Client: The target is YDL144C, an uncharacterized protein from Saccharomyces cerevisiae, and the site is a patch of helices and loops. My binder is a nanobody.

Target sequence: MSRILVIGAGGVGVITALSLWLKKESDVSLVVRSDYDRVLKHGYTIESCDYGRLEGWRPHHIYSSVEDAASAADNQGYNYIVVTTKNIIDGPVNSRVSNIIRPVLEKNKELHGPQLTTHILLVQNGIDIEKEIWAEFPREQYRYTVLSGIQLIGSTKIGSGHISQVGQDHLSCGAFDPQDAAAIQAANDFVRMYSNEGQNFVEFDPRVRYSRWKKLLYNAAINTSTALVGLDVPRCLEFGVNKKSTEIEVFHPAMREIIAIAASEGIIIEEEFITMFTEITRKKVFKPSMCVDCEKGQLMELEVILGNPIRIAKRNGVATPTLSILYNLLVLVQAKLKERKGLLKFDEKTATLVDE

Starting nanobody: EVQLVESGGGLVKPGGSLRLSCAASGRPFSSYAAAWFRQAPGKEREFVSAISSGGRTVYADSVKGRFTISRDNAKNSLYLQMNSLRAEDTAVYYCAAKYSLTYHWGQYDYWGQGTLVTVSS

A model of the two together, with the target as the first chain:
């Protein structure tokens, strides 16, 4: 029976834990930060279009921190670490994925040495998100694989211990390194453990880099634009000059730039996806996740969605006039959010940023 | 396992045309995505064009409409037809290839040594 630690107890993380728990093939642990006491005492209330209504639900184990999960007296080591948190690489250092998972990797190594391979599943947006893991955990010292999860789900924490899922659970899971046989097997095993007999849709993804670059067409053009202006997708499209300028002058050029960047990395994305992604939410009064995060005063996944592709473009000699404007304006929005959170200080007397 | 050799570079007048070739040897070229990059003297390497194993093409804006990438899988060859050449197209042109299903170190796994194109009066 696989031991699974789910990190992040937002709408995605709780439903991930629930789906694994319902399958009855896994020992499921969840890290529940601010809601820990509430969930310990009363469990979750879950209203799910896929899984029904649950009251007082808990996975097999809950912890208030990753450190507590790693140091638990009955911890026998985790086979899987499932990371569902936002990846804010320009945020606080202790929020870096490598720092979040380190206590578990160290404890697994202490308990089992090379006998346990840890499967790290990143259910996060963006590209190049796996590179931090490779850089921080040398393979001669740690036994692990890195897996990609692309999850399309309409699941939200609507109150302490209360989850509402109105969008069907759809997960694509694959290996970042498609030549790593252990990673491929682990991804297929996770697909099996997550599948709930037609209640959800889950599949193995043989082309993780292609899938992430393809999704980036939507994220880099539409998530970013909506976050910048605070509008849902239909309003962005209808408010454009002649009801056309947003898609013709912003969305499509941004998507073409992503296609060129991906091609400079050897990943060829079909231009037909520009039209497909422009249309899938045209008639849905829907704010993409980056827009929602910004409106909640939370930091955006700006670097993994825009910063990383722009850096690749500079390295490969690809012009990005549209993406660069979006990025530089959103850097200012991110700075405003950081200032509000006390992560950045501006001295108004000198009109300068305060050095720490 | 794949070796790439470019040819067809040379001196050409502005407005002229030139066709570059890249011969691949080793494994069947049909399983690879392929690309052209270029590097002008004193400048960083820049992306020119790519073609998928299935024949889909992508071009940098600076060459779109003037350059055409193509492949001949039976001959294990990649081509770049360059029309309406300009002085700023002067560069060493590199052929690159990537097995279409792999995640490897870097963007493209295999590179040629390059062929020089000079556009000058």
């Amino acid at each position: 029976m696989s031991r699974i630690l789910v990190i992040g107890a937002g709408g995605v993380g709780v439903i991930t834990a629930l789906s694994l728990w319902l399958k009855k093939e896994s020992d499921v642990s969840l890290v529940v930060r601010s809601d820990y006491d509430r969930v310990l005492k009363h469990g979750y209330t879950i209203e799910s279009c896929d899984y029904g209504r649950l009251e007082g639900w808990r996975p097999h184990h809950i912890y208030s921190s990753v450190e507590d999960a790693a140091s638990a007296a009955d911890n026998q080591g985790y086979n899987y670490i499932v990371v569902t948190t936002k990846n804010i690489i320009d945020g606080p250092v202790n929020s870096r994925v490598s720092n979040i998972i380190r206590p578990v990797l160290e404890k697994n190594k202490e308990l089992h040495g090379p006998q346990l391979t840890t499967h790290i599943l990143l259910v996060q947006n963006g590209i190049d998100i796996e590179k931090e893991i490779w850089a921080e955990f040398p393979r001669e010292q740690y036994r692990y694989t890195v897996l990609s999860g692309i999850q399309l789900i309409g699941s939200t924490k609507i109150g302490s211990g209360h989850i509402s899922q109105v969008g069907q659970d759809h997960l694509s899971c694959g290996a970042f390194d498609p030549q790593d046989a252990a990673a491929i097997q682990a991804a297929n095993d996770f697909v099996r453990m997550y599948s709930n007999e037609g209640q959800n849709f889950v599949e193995f993804d043989p082309r993780v880099r292609y899938s992430r670059w393809k999704k980036l067409l939507y994220n880099a053009a539409i998530n970013t634009s909506t976050a910048l202006v605070g509008l849902d997708v239909p309003r962005c499209l209808e408010f454009g000059v002649n009801k056309k300028s947003t898609e013709i002058e912003v969305f499509h050029p941004a998507m073409r730039e992503i296609i060129a960047i991906a091609a400079s990395e050897g990943i060829i994305i079909e231009e037909e996806f520009i039209t497909m992604f422009t249309e899938i939410t045209r008639k849905k009064v829907f704010k993409p996740s980056m827009c929602v995060d910004c409106e909640k005063g939370q930091l955006m996944e700006l670097e993994v969605i825009l910063g990383n592709p722009i850096r690749i473009a500079k390295r490969n000699g690809v012009a990005t006039p549209t993406l660069s404007i979006l990025y530089n304006l959103l850097v200012l929005v991110q700075a405003k959010l950081k200032e509000r959170k006390g992560l950045l200080k501006f001295d108004e007397k000198t009109a300068t940023l305060v050095d720490e | 396992e794949v070796q790439l050799v470019e040819s067809g570079g040379g001196l050409v007048k502005p407005g002229g045309s030139l066709r570059l070739s890249c011969a691949a040897s080793g494994r069947p070229f049909s399983s690879y995505a392929a690309a052209w990059f270029r590097q002008a003297p004193g400048k960083e390497r820049e992306f020119v064009s790519a073609i998928s194993s299935g024949g889909r093409t992508v071009y940098a804006d600076s060459v779109k409409g003037r350059f055409t990438i193509s492949r001949d899988n039976a001959k294990n060859s990649l081509y770049l037809q360059m029309n309406s050449l300009r002085a700023e197209d002067t560069a060493v042109y590199y052929c690159a290839a990537k097995y279409s299903l792999t995640y490897h170190w870097g963007q493209y796994d295999y590179w040629g040594q390059g062929t020089l194109v000079t556009v000058s009066s």

Consultant: Every structure and binding effect here comes from prediction rather than laboratory measurement. Numbering is sequential along each chain, with no antibody scheme.

The nanobody's framework residues F37, E46 and F47 rest against target A263, S264 and N316 to V318. CDR2 lies around target I268, while CDR3 reaches target E130 and F176 with Y103, and target A263 to G266 with Y108.

Client: How does R56S/V58T/H104R change affinity for the target?

Consultant: It probably lowers it, so the start remains the running best. Binder R56 formed a salt bridge with target E272, V58 sat against target I259, A260, A263 and I268, and H104 had no stable contact. The mutant cannot be placed reliably, but losing a charge pair and putting a hydroxyl on a hydrophobic patch are plausible costs.

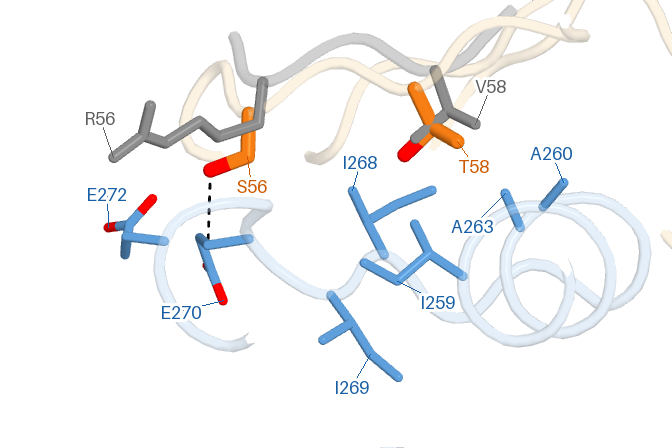
V58T and R56S are shown by target I259, A263, I268 and E272, with old side chains gray, new ones orange and target residues blue. Here and below, any dashes link polar atoms that lie close in one sampled model; the text goes by what most predictions agree on, which may be fewer bonds.

Client: Is the effect of R56S/V58T/Q107E on affinity positive, negative, or null?

Consultant: Negative, by prediction, so it is dropped. Besides the same CDR2 mutations, it puts a charge on binder Q107, which hydrogen-bonded to target N316. Again no dependable binding position emerges. The shared pair is suspect, though not isolated.

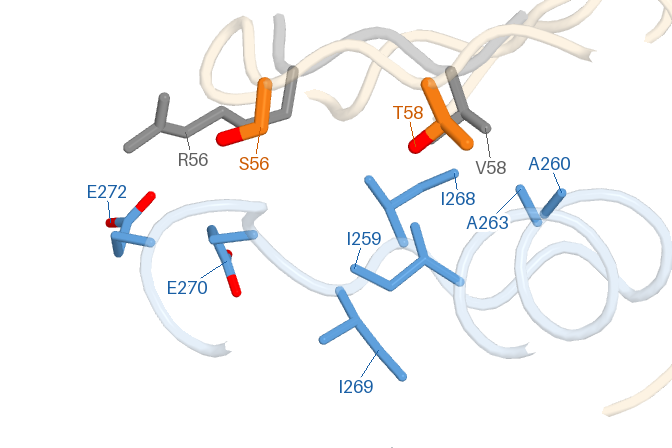
V58T and R56S are shown with target A260, I268, E270 and E272.

Client: What's R27F/L101K/H104K likely to do to binding?

Consultant: Likely enhance it greatly, and this becomes the running best. Binder position 27 has no stable contact either way, position 101 loses a glancing touch with target P178, and K104 only grazes target Q179 and R209. Binder Y103 trades target D177 for R207 and I267. These small shifts don't explain so large a gain.

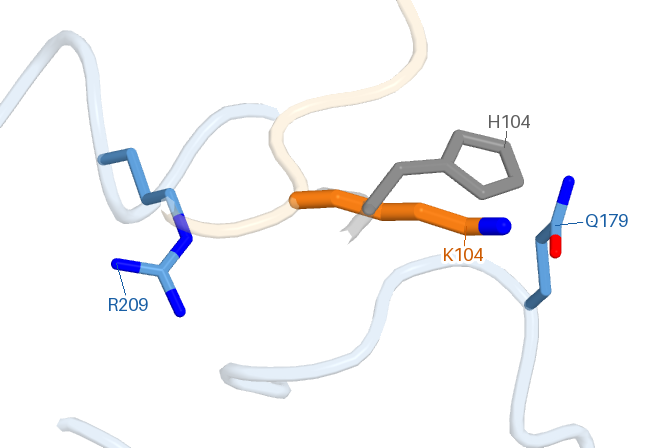
H104K is shown with target Q179 and R209.

Client: How does P28T/S100P/K104D change affinity?

Consultant: It probably lowers it sharply, and the running best stands. Binder positions 28 and 100 stay off the target, while D104 gains a salt bridge and a backbone hydrogen bond with target R209. That looks attractive, but binder Y103 rearranges and Y108 loses its hydrogen bond to the backbone of target G266. The new charge pair may come at the expense of CDR3's overall fit.

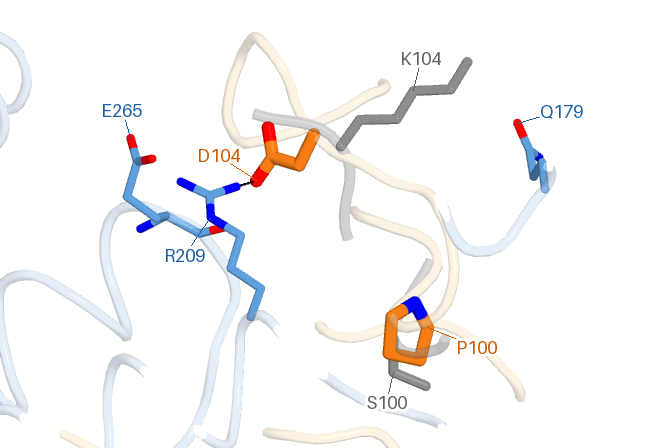
K104D and S100P are shown with target Q179, R209 and E265.

Client: Is the effect of R56S/V58T/K104H positive, negative, or null?

Consultant: Strongly negative for predicted affinity, so nothing is kept. Binder K104, which grazed target Q179 and R209, reverts to histidine, and the complex becomes too uncertain to read. R56S/V58T has now lost alongside three different mutations, suggesting that the bridge to target E272, the hydrophobic contact around target I259, or both, matter.

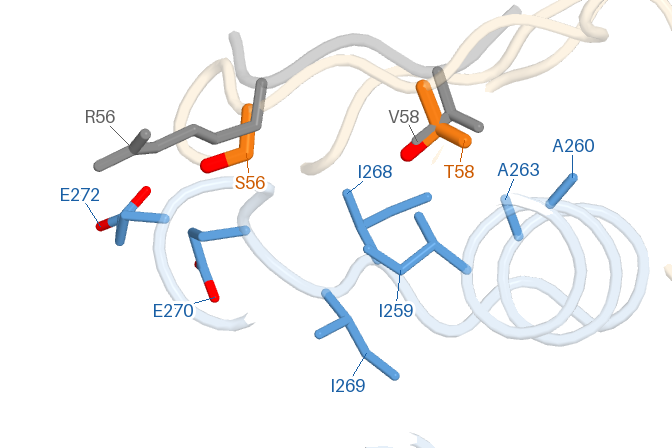
V58T and R56S are shown beside target I259, A260, A263 and E272.

Client: What's A50I likely to do to binding?

Consultant: Likely diminish it greatly, so alanine stays. Binder A50, in CDR2, just brushes target A263 and I268, and with isoleucine there is no reliable placement. I infer that the branched side chain lacks room: a light contact need not mean a cavity to fill.

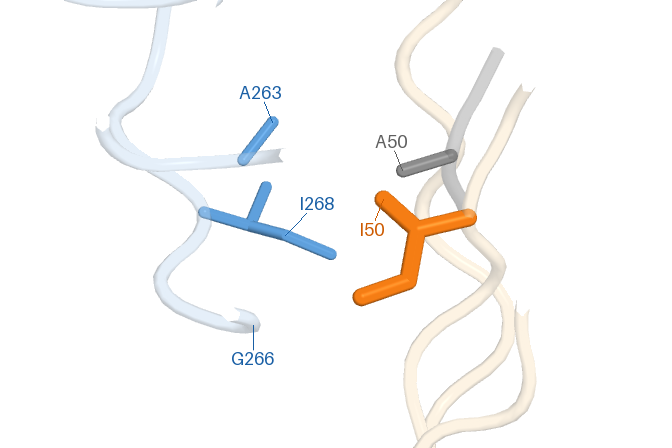
A50I is shown with target A263, G266 and I268.

Client: How does A33V/Y108W change affinity?

Consultant: It probably raises it, and both mutations join the running best. In CDR1, A33 only skimmed target G266, whereas valine sits against G266 and I268. Binder Y108 hydrogen-bonded to the target backbone at A263 and G266; tryptophan bonds to that of S264 and still covers S264 and G266. Binder K98 also gains a hydrogen bond to the backbone of target E265. Larger nonpolar surfaces may suit the exposed backbone around a glycine, though neither mutation can take sole credit.

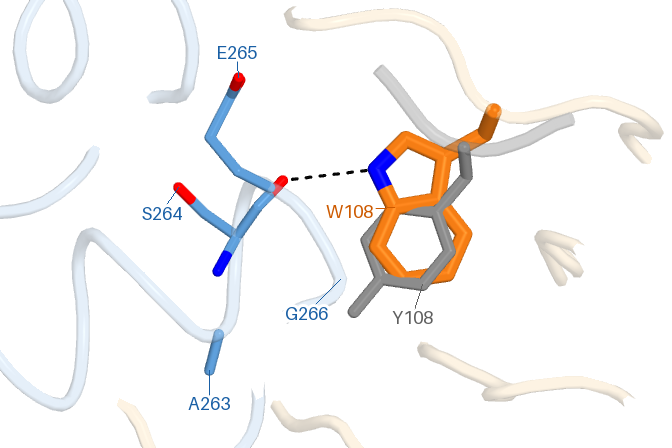
Y108W is shown with target A263, S264, E265 and G266.

Client: Is the effect of P28T/G54E on affinity positive, negative, or null?

Consultant: About null in the prediction, so the running best is unchanged. Neither binder position holds a contact before or after. Among other shifts, binder R56 moves its salt bridge from target E272 to E270.

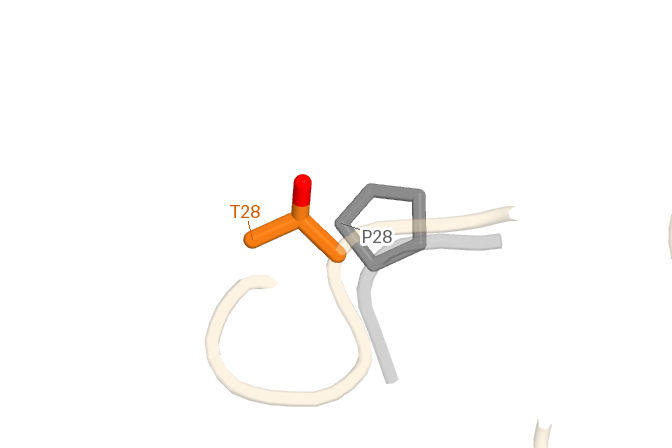
P28T is shown, with no target residue near enough to draw.

Client: What's K98Y/W105P/W108S likely to do to binding?

Consultant: Likely diminish it a great deal, and it is set aside. Binder W105 hydrogen-bonded to target E130 and lay against E130, K131 and W134; proline keeps only W134. Binder S108 loses touch with the target, although Y98 takes over contacts at target S264 and G266. Apparently that tyrosine cannot make up for removing both tryptophans.

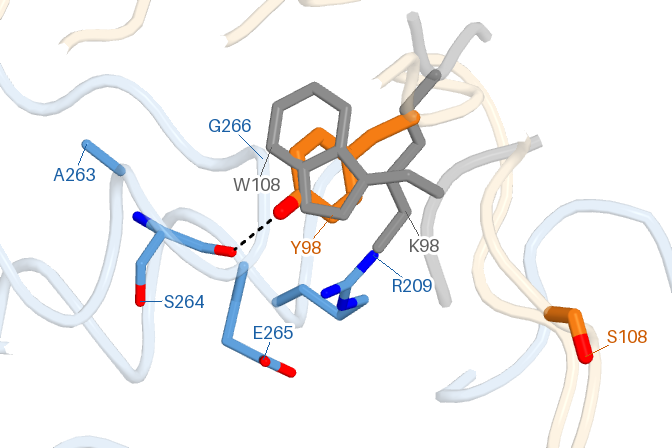
K98Y and W108S are shown with target R209, S264, E265 and G266.

Client: How does K98R/G106H change affinity?

Consultant: It probably lowers it, so neither is carried forward. Binder R98 keeps the hydrogen bond to the backbone of target E265. Binder G106 bonded to E265 through its own backbone, while histidine bonds to target D128, E265 and R315 and touches I312. Those added contacts don't explain a loss; perhaps the loop needs glycine's flexibility, or arginine fits less well.

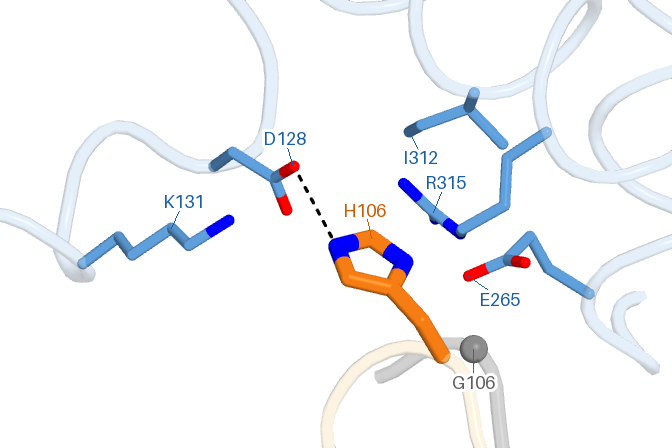
G106H is shown with target D128, E265, I312 and R315.

Client: Is the effect of K64R/Y99N/S100P positive, negative, or null?

Consultant: Positive for predicted affinity, making this the running best. Framework K64 had a salt bridge with target E271, whereas R64 sits near the like-charged target R256, hardly an obvious benefit. Binder position 99 loses a faint contact with target Q179, and position 100 still has none. Meanwhile binder Y103 gains a hydrogen bond to target W134, and W108 meets target E265. The CDR3 mutations may help indirectly by shaping the loop, but this trial doesn't separate the three.

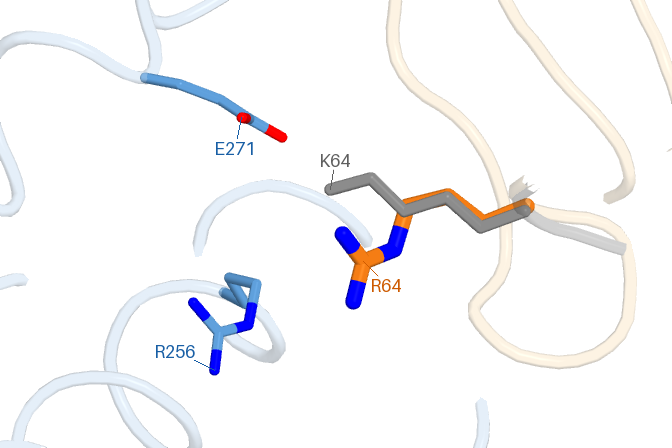
K64R is shown with target R256 and E271.

Client: What's Y103L/K104Y/G106D likely to do to binding?

Consultant: Likely diminish it, so the running best holds. Binder Y103 hydrogen-bonded to target E130 and W134 and nestled against F176, D177 and R209. Leucine meets only target D177 and Q179, while binder Y104 fills much of the vacated site. Binder D106 forms salt bridges with target K131, R209 and R315, but also approaches the acidic D128 and E265. Repulsion or a strained loop may outweigh the new pairs.

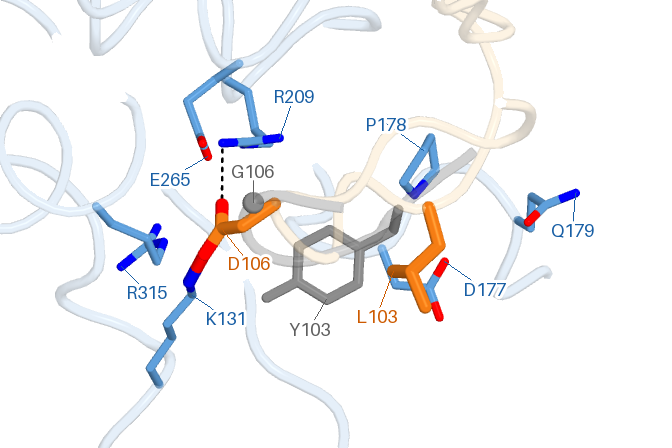
Y103L and G106D are shown with target K131, D177, Q179, R209, E265 and R315.

Client: How does P28T/G54E change affinity on this running best?

Consultant: It probably leaves it about unchanged, and is not adopted. Both binder positions again lack stable contacts. With P28T tolerated here and S100P part of an improvement, K104D becomes the likeliest culprit in P28T/S100P/K104D.

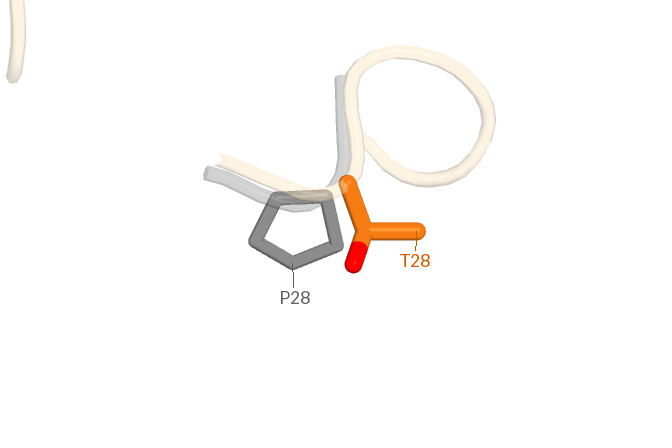
P28T is shown without target residues, as none lies close enough.

Client: Is the effect of K98H on affinity positive, negative, or null?

Consultant: Negative, as modelled, so lysine stays. Despite lying near the positive target R209, binder K98 hydrogen-bonded to the backbone of target E265. Histidine instead leans on target G266, binder V33 loses its contact there, and binder R56 loses its bridge to target E272. Lysine's slim, flexible chain may fit best, which is consistent with the losing trials that included tyrosine or arginine here.

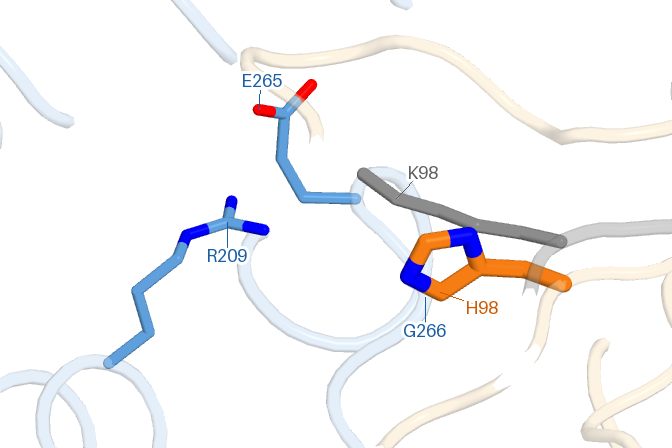
K98H is shown with target R209, E265 and G266.

Client: Which design is best overall?

Consultant: The one carrying R27F/A33V/K64R/Y99N/S100P/L101K/H104K/Y108W. It is predicted to bind far better than the start, and its interface is modelled with confidence.

Final sequence: EVQLVESGGGLVKPGGSLRLSCAASGFPFSSYVAAWFRQAPGKEREFVSAISSGGRTVYADSVRGRFTISRDNAKNSLYLQMNSLRAEDTAVYYCAAKNPKTYKWGQWDYWGQGTLVTVSS

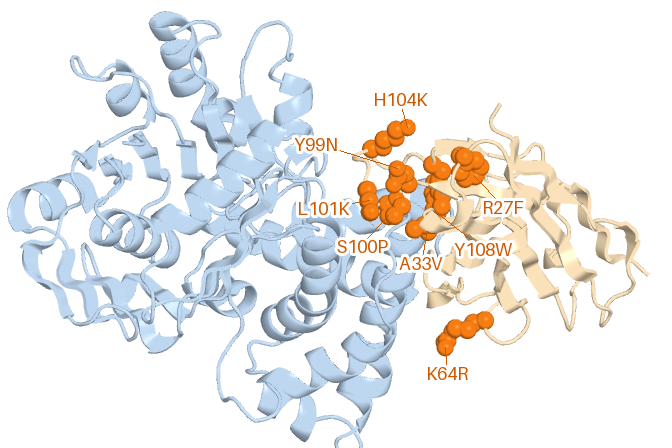
The final complex is shown with the target pale blue, the binder pale orange and side chains that differ from the start as orange spheres.

Client: What does this target want from a binder?

Consultant: The predictions favor close, largely nonpolar cover of target I259 to I268, supplied by binder V33, F37, F47, V58 and W108, with a small residue at binder position 50 and R56 facing the acidic target E270 and E272. In CDR3 they favor hydrogen-bonding aromatics, Y103 and W105, around target E130 and W134, plus K98 and G106 bonding to target E265. Lysine at binder 104 and proline at 100 belong to favored combinations, though their own contributions are unresolved.

The clearest things to avoid are isoleucine at binder 50 and histidine at 98, each tried alone. Combined mutations also argue against R56S/V58T, aspartate at 104, replacing G106 and stripping the aromatics at 103, 105 and 108. Extra salt bridges or hydrogen bonds do not by themselves ensure better predicted binding.